The starting design was an 81-residue helical minibinder that found no reliable placement on its target, a gamma-glutamylcyclotransferase AIG2-like domain-containing protein from Halobacteria. All structures and outcomes below were computed, and none was tested by experiment.

Target sequence: MDVFVYGTLTEHTTAKAVLDEYEYRCSAELVGLHRIDGRYPTLGPGGTTAGRILETPDIESLDEYEGVDRGLYYRQSIPRADASDTVACYIGDPDAVNAPTDWPGDGSFQRRVERFCSQNDVVVRTT

Starting binder sequence: SEEEAATIALVRGMSLPELKQMAASLKRQIDPLALRLLRRRFRGDPGSEAEAAEKAQLEEQLALLRMQHKVTKTRIAELEQ

Structure prediction before any mutation:
Amino acid sequence: MDVFVYGTLTEHTTAKAVLDEYEYRCSAELVGLHRIDGRYPTLGPGGTTAGRILETPDIESLDEYEGVDRGLYYRQSIPRADASDTVACYIGDPDAVNAPTDWPGDGSFQRRVERFCSQNDVVVRTT
Amino acid sequence: SEEEAATIALVRGMSLPELKQMAASLKRQIDPLALRLLRRRFRGDPGSEAEAAEKAQLEEQLALLRMQHKVTKTRIAELEQ
Repeated sequence: MDVFVYGTLTEHTTAKAVLDEYEYRCSAELVGLHRIDGRYPTLGPGGTTAGRILETPDIESLDEYEGVDRGLYYRQSIPRADASDTVACYIGDPDAVNAPTDWPGDGSFQRRVERFCSQNDVVVRTT
Repeated sequence: SEEEAATIALVRGMSLPELKQMAASLKRQIDPLALRLLRRRFRGDPGSEAEAAEKAQLEEQLALLRMQHKVTKTRIAELEQ
């Protein structure tokens, strides 16, 4: 599975500690979301984020590292700009990771992210 | 890497039952350290040199164990073909 990474997983030292197997495929840009730096990097609506495409079969280790079951990060599927396939992207819940951002709309954090990404044509492109 | 090459050489001399026992032992070592890395990620004490050093040591220890686990599982798969 291909994953757009923009925080700690952009570093080989972290990826080696988290994953049995991985490969950085290329540099990439996430169009429509901006990076919020800090101890718990996350994304907010609007702008762009530079990152990398990381390939790994080890999705369980990624979900564990990102605390998905604890509601810390959510795995969002993002379309590629010039292809029919998608990449996964981990987005931190602002309340859970104390990020200074709000996502527009109603409902759960996950629903608001999904709606924003669809309505604003959020995509990943290789750079 | 030197460590990876040494691990490959080691596992070539092992039987399938020994390899399966080694993979299980490595998993038992990895799991508690992976949990420690996750828990350190979400602590609210940023900027400590001691915490940064401990995190780096934990990451290096995990990277070694995960490489050994991958090499061991790869050898198991080769013998089971």

Each mutant was made from, and compared with, the best binder so far, called the template.

## Mutant 1

Introducing leucine 38 to aspartate, arginine 40 to glutamate and arginine 66 to tryptophan lowered the binder's predicted affinity. Positions 38 and 40 lay in its second helix and 66 in its third. Neither design docked convincingly, so contacts could not explain the decline. The starting design remained the template.

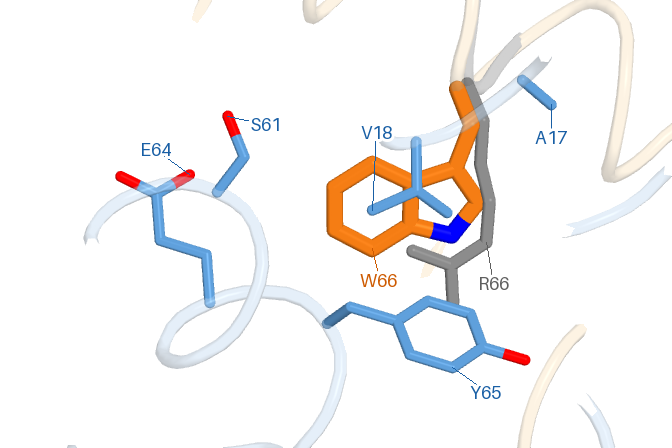
Arginine 66 to tryptophan, overlaid near target Ala17, Val18, Ser61, Glu64 and Tyr65, with the old side chain gray, the new one orange and target residues blue. In every panel, a dashed line is a polar contact in that particular model; only those that persist from model to model count as bonds in the text.

## Mutant 2

With arginine 40 to aspartate and arginine 41 to tyrosine, the binder appeared to bind less tightly in the model. These substitutions removed neighboring positive charges from helix 2, but the placement stayed uncertain and neither could be blamed individually. Both were dropped.

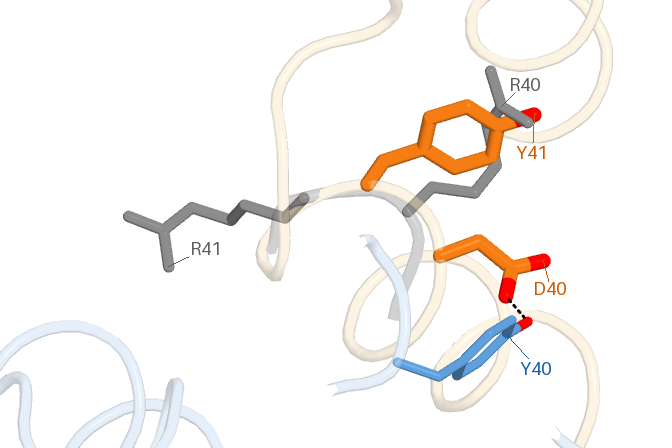
Arginine 41 to tyrosine and arginine 40 to aspartate, overlaid near target Tyr40.

## Mutant 3

Following leucine 38 to valine, glycine 44 to glutamate and arginine 66 to tyrosine, the binder was expected to bind less tightly. The changes spanned helix 2, helix 3 and the loop between them. Again there was no trustworthy interface to interpret, and the template stood.

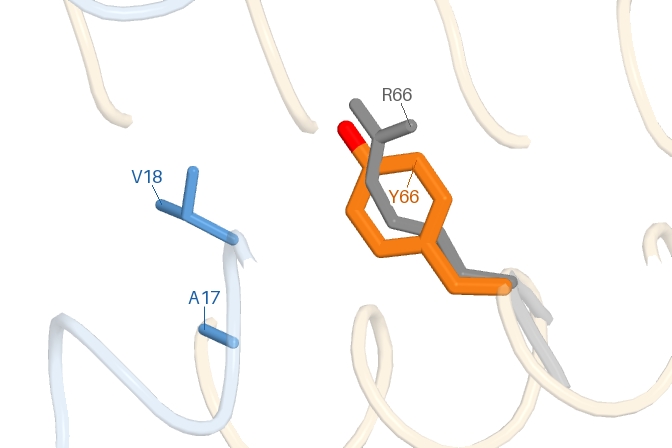
Arginine 66 to tyrosine, overlaid near target Ala17 and Val18.

## Mutant 4

Introducing glutamate 59 to methionine greatly raised predicted affinity. The previously unsettled binder now had a defined position, with Met59 in helix 3 resting against target Thr13, Thr14 and Ala17. The methyl groups of this helical patch probably suited a flexible, nonpolar side chain better than a carboxylate, which is costly to remove from water. This mutant became the template.

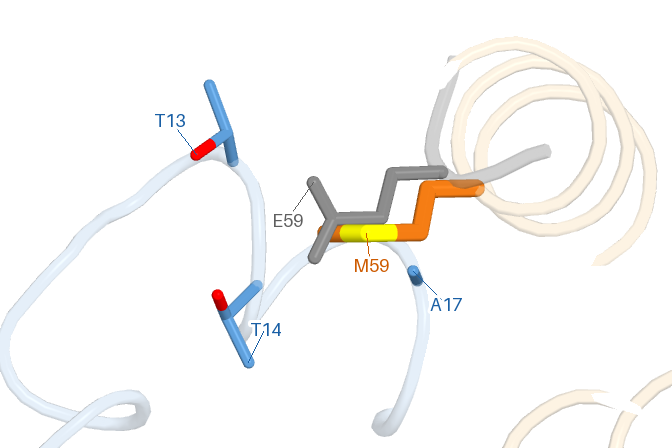
Glutamate 59 to methionine beside target Thr13, Thr14 and Ala17.

## Mutant 5

With histidine 69 to glutamate, the modelled binder appeared to bind far less tightly. His69 in helix 3 had lain against target Asp20 and hydrogen-bonded to it, whereas the mutant could not be placed reliably. Repulsion between the new carboxylate and that aspartate was a likely cause. His69 was kept.

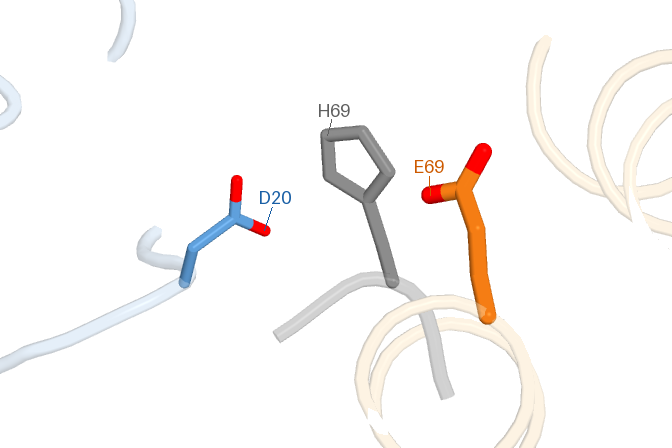
Histidine 69 to glutamate beside target Asp20.

## Mutant 6

Following arginine 43 to tyrosine and lysine 70 to histidine, the binder was predicted to bind more tightly. In helix 2, Arg43 had grazed target Arg39 and Tyr40, and Tyr43 extended that light contact to target Arg70 and Leu72. In helix 3, His70 kept the lysine's packing against target Asp20 and Glu21, trading its salt bridge to Glu21 for a hydrogen bond. Binder Phe42 also gained contact with target Glu66. A closer fit around helix 2 may have helped, though neither substitution was tested alone. Both entered the template.

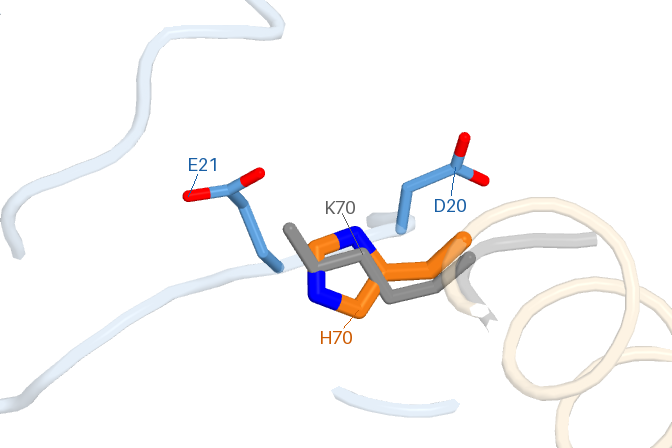
Lysine 70 to histidine beside target Asp20 and Glu21.

## Mutant 7

Introducing arginine 66 to glycine sharply lowered predicted affinity. Arg66 had hydrogen-bonded to the backbone of target Ala17 and Val18, packed against Val18 and Leu19, and formed a salt bridge with Asp20. Without it, the binder lost its defined placement. Glycine could replace none of those side-chain interactions and may also have loosened helix 3. The template kept its arginine.

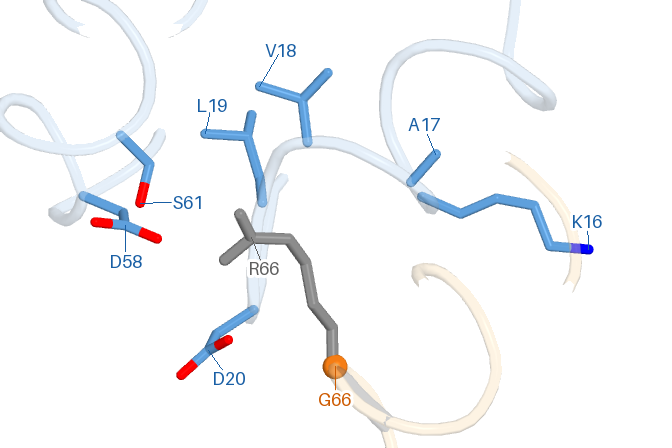
Arginine 66 to glycine, overlaid on the template's pose near target Ala17, Val18, Leu19 and Asp20.

## Mutant 8

With arginine 41 to leucine, methionine 59 to leucine and arginine 66 to isoleucine, computed binding appeared far weaker. Binder Arg41 had made backbone hydrogen bonds to target Arg39 and Tyr40, packed against Tyr65 while hydrogen-bonding to its backbone, and paired with the charge of Glu66. The mutant had no dependable pose and was discarded. Losing the polar contacts of both arginines could account for this, so the effect of Leu59 remained unknown.

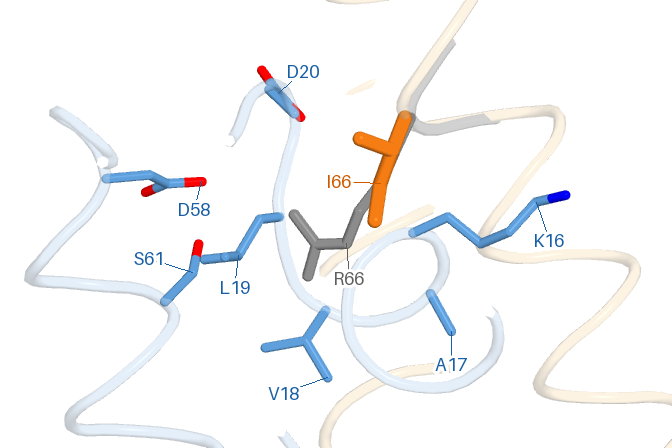
Arginine 66 to isoleucine, overlaid on the template's pose near target Ala17, Val18, Leu19 and Asp20.

## Mutant 9

Following leucine 62 to valine and arginine 66 to alanine, the binder was expected to bind much less tightly. Leu62 in helix 3 had leaned on target Ala17, and with both side chains shortened the docking became uncertain. Given the glycine result, losing Arg66 was plausibly enough, although Val62 may have contributed. Neither was kept.

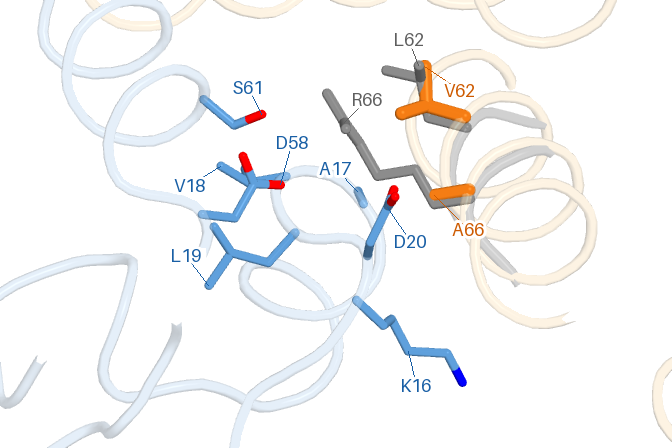
Arginine 66 to alanine and leucine 62 to valine, overlaid on the template's pose near target Lys16 through Asp20.

## Mutant 10

Introducing arginine 41 to lysine and alanine 63 to leucine greatly lowered predicted affinity. Lys41 kept the salt bridge to target Glu66 and packed against Tyr40 and Tyr65, but lost the hydrogen bonds to target Arg39 and the Tyr65 backbone. Binder Leu38 also lost contact with target Arg70. In helix 3, Leu63 met target Lys16 as alanine had. Charge alone may have been insufficient at position 41, though added bulk at 63 could also have hurt. The template was unchanged.

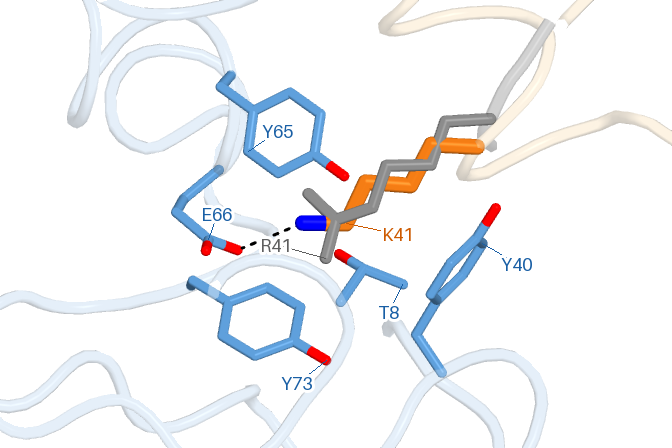
Arginine 41 to lysine among target Thr8, Tyr40, Tyr65, Glu66 and Tyr73.

## Mutant 11

With leucine 38 to valine, arginine 39 to glutamate and arginine 40 to leucine, the binder appeared to bind more tightly in the model. Leu38 had contacted target Arg70, whereas Val38 sat against target Glu64 and Tyr65. Before and after, binder position 39 made no lasting contact and position 40 only brushed target Arg39. The repacking may have helped, as may the reduced positive charge near the target's arginines, but their shares could not be separated. All three were carried forward.

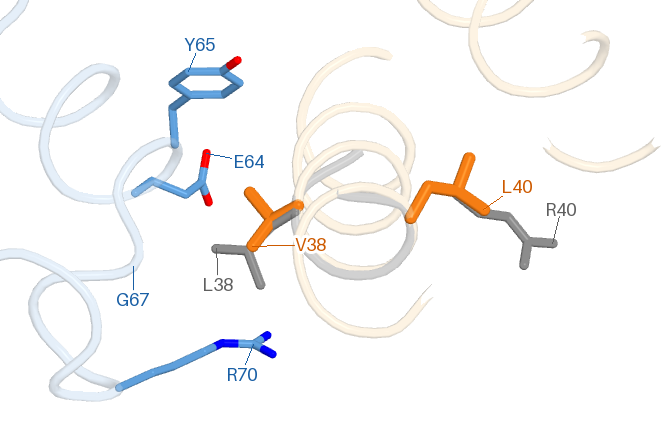
Leucine 38 to valine and arginine 40 to leucine, with target Glu64, Tyr65, Gly67 and Arg70.

## Mutant 12

Following aspartate 45 to histidine, the binder was predicted to bind about as tightly as the template. Either residue at this loop position only skimmed target Arg39, which probably explained why losing the negative charge mattered little. Asp45 stayed.

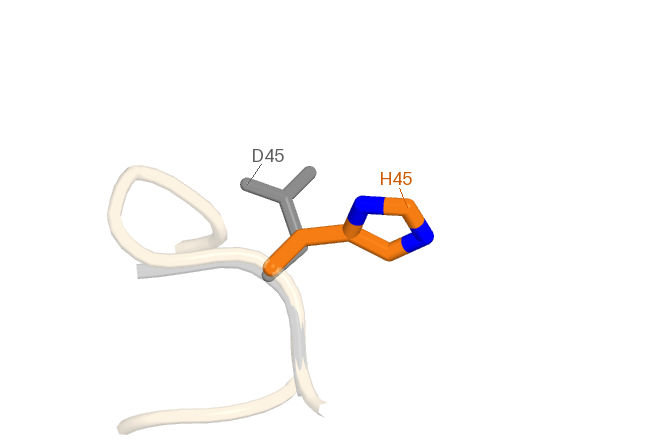
Aspartate 45 to histidine, with no target residue near enough to draw.

## Mutant 13

Introducing proline 46 to alanine and histidine 69 to tyrosine kept predicted affinity about the same. Ala46 preserved the loop's contact with target Arg39. Tyr69 still lay against target Asp20 but lacked the histidine's hydrogen bond. Binder His70 lost contact with that aspartate, while binder Lys73 gained a salt bridge to it, perhaps compensating. The template was retained.

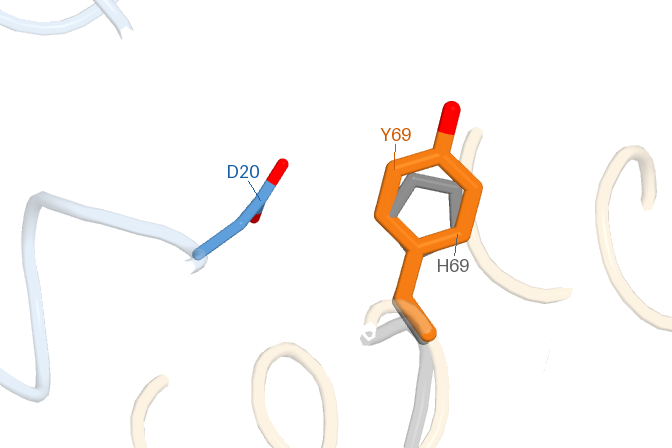
Histidine 69 to tyrosine beside target Asp20.

## Mutant 14

With phenylalanine 42 to arginine, the modelled binder appeared to bind far less tightly. Phe42 in helix 2 had nestled among target Tyr40, Glu66, Leu72 and Tyr73. Arg42 kept only Leu72 of those packing partners and pressed against the like-charged target Arg70. Lost aromatic packing and repulsion probably outweighed an added backbone hydrogen bond to target Arg39 and new contact between binder Arg41 and target Tyr40. Phe42 was kept.

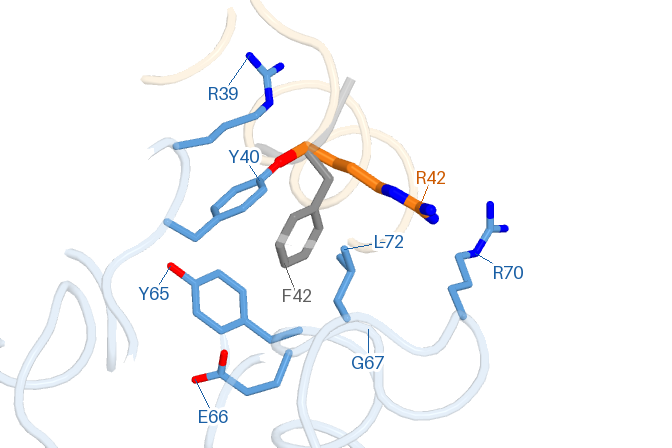
Phenylalanine 42 to arginine among target Arg39, Tyr40, Glu66, Arg70 and Leu72.

## Mutant 15

Following leucine 35 to glutamate and glutamine 68 to lysine, the binder was expected to bind about as tightly as before. In helix 2, Leu35 had scarcely reached target Arg70, and Glu35 made only glancing contact with it and target Glu64. Position 68 in helix 3 had no persistent partner in either design. Both sites seemed peripheral, and neither substitution was adopted.

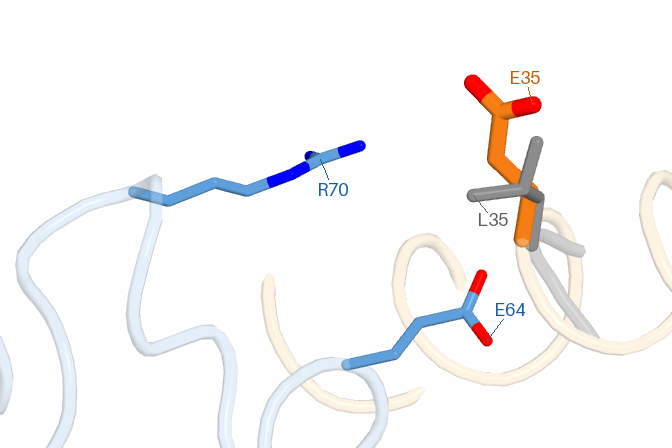
Leucine 35 to glutamate near target Glu64 and Arg70.

## Mutant 16

Introducing phenylalanine 42 to methionine and histidine 70 to asparagine lowered predicted affinity. Met42 lay against target Arg70 and Leu72, giving up the ring's packing with Tyr40, Glu66 and Tyr73, and its backbone hydrogen bond moved from target Tyr40 to Arg39. Binder Asn70 touched target Asp20 but no longer Glu21, and binder Pro46 lost target Arg39. New interactions from binder Arg41 to target Tyr40 and Tyr65, and from binder Lys73 to target Asp20, apparently fell short of compensating. The missing ring was a plausible cause, though not isolated here. The template stood.

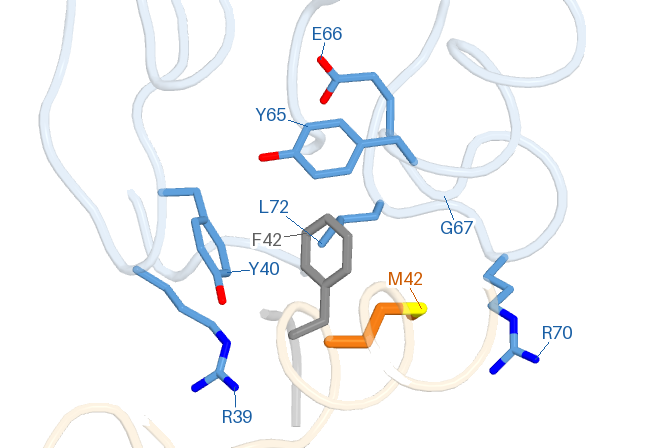
Phenylalanine 42 to methionine among target Arg39, Tyr40, Glu66, Arg70 and Leu72.

## The resulting design

Mutant 11 was the best of the series, with predicted binding far better than the starting design's. It carried Val38, Glu39, Leu40, Tyr43, Met59 and His70.

Final binder sequence: SEEEAATIALVRGMSLPELKQMAASLKRQIDPLALRLVELRFYGDPGSEAEAAEKAQLMEQLALLRMQHHVTKTRIAELEQ

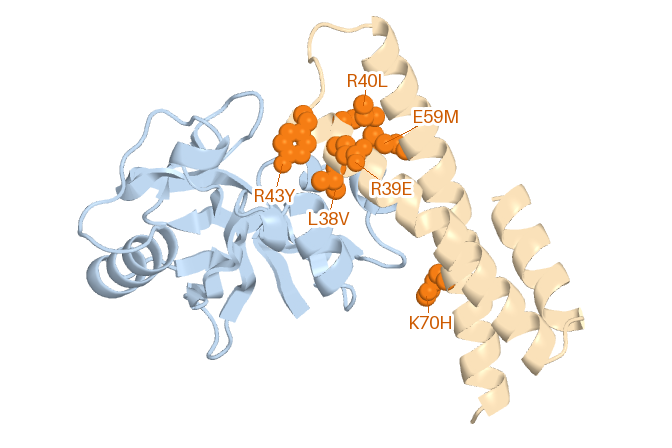
The final complex, with the target pale blue, the binder pale orange and side chains that differ from the start as orange spheres.

The predictions favored a binder covering two patches. On helix 2, they favored arginine at 41, pairing with target Glu66 and hydrogen-bonding to the Tyr65 backbone, and an aromatic ring at 42 among target Tyr40, Leu72 and Tyr73. Nonpolar Leu37 and Val38 supported these against target Tyr65, binder Tyr43 met target Arg70, and the binder's Gly44 and Pro46 held the loop against target Arg39.

On helix 3, they favored nonpolar methionine at 59 against target Thr13, Thr14 and Ala17, with binder Leu62 and Ala63 covering target Ala17 and Lys16. Arginine at 66 tied the target's backbone and Asp20 to the binder. Histidines at 69 and 70 suited the acidic loop of target Asp20 and Glu21, and tyrosine appeared tolerable at 69.

Binder positions 35, 45 and 68 accepted the changes tried. The predictions disfavored glutamate at 59 or 69, arginine at 42 and loss of Arg66. Every mutant that replaced Arg41 also fared worse, even with lysine, though always alongside other substitutions.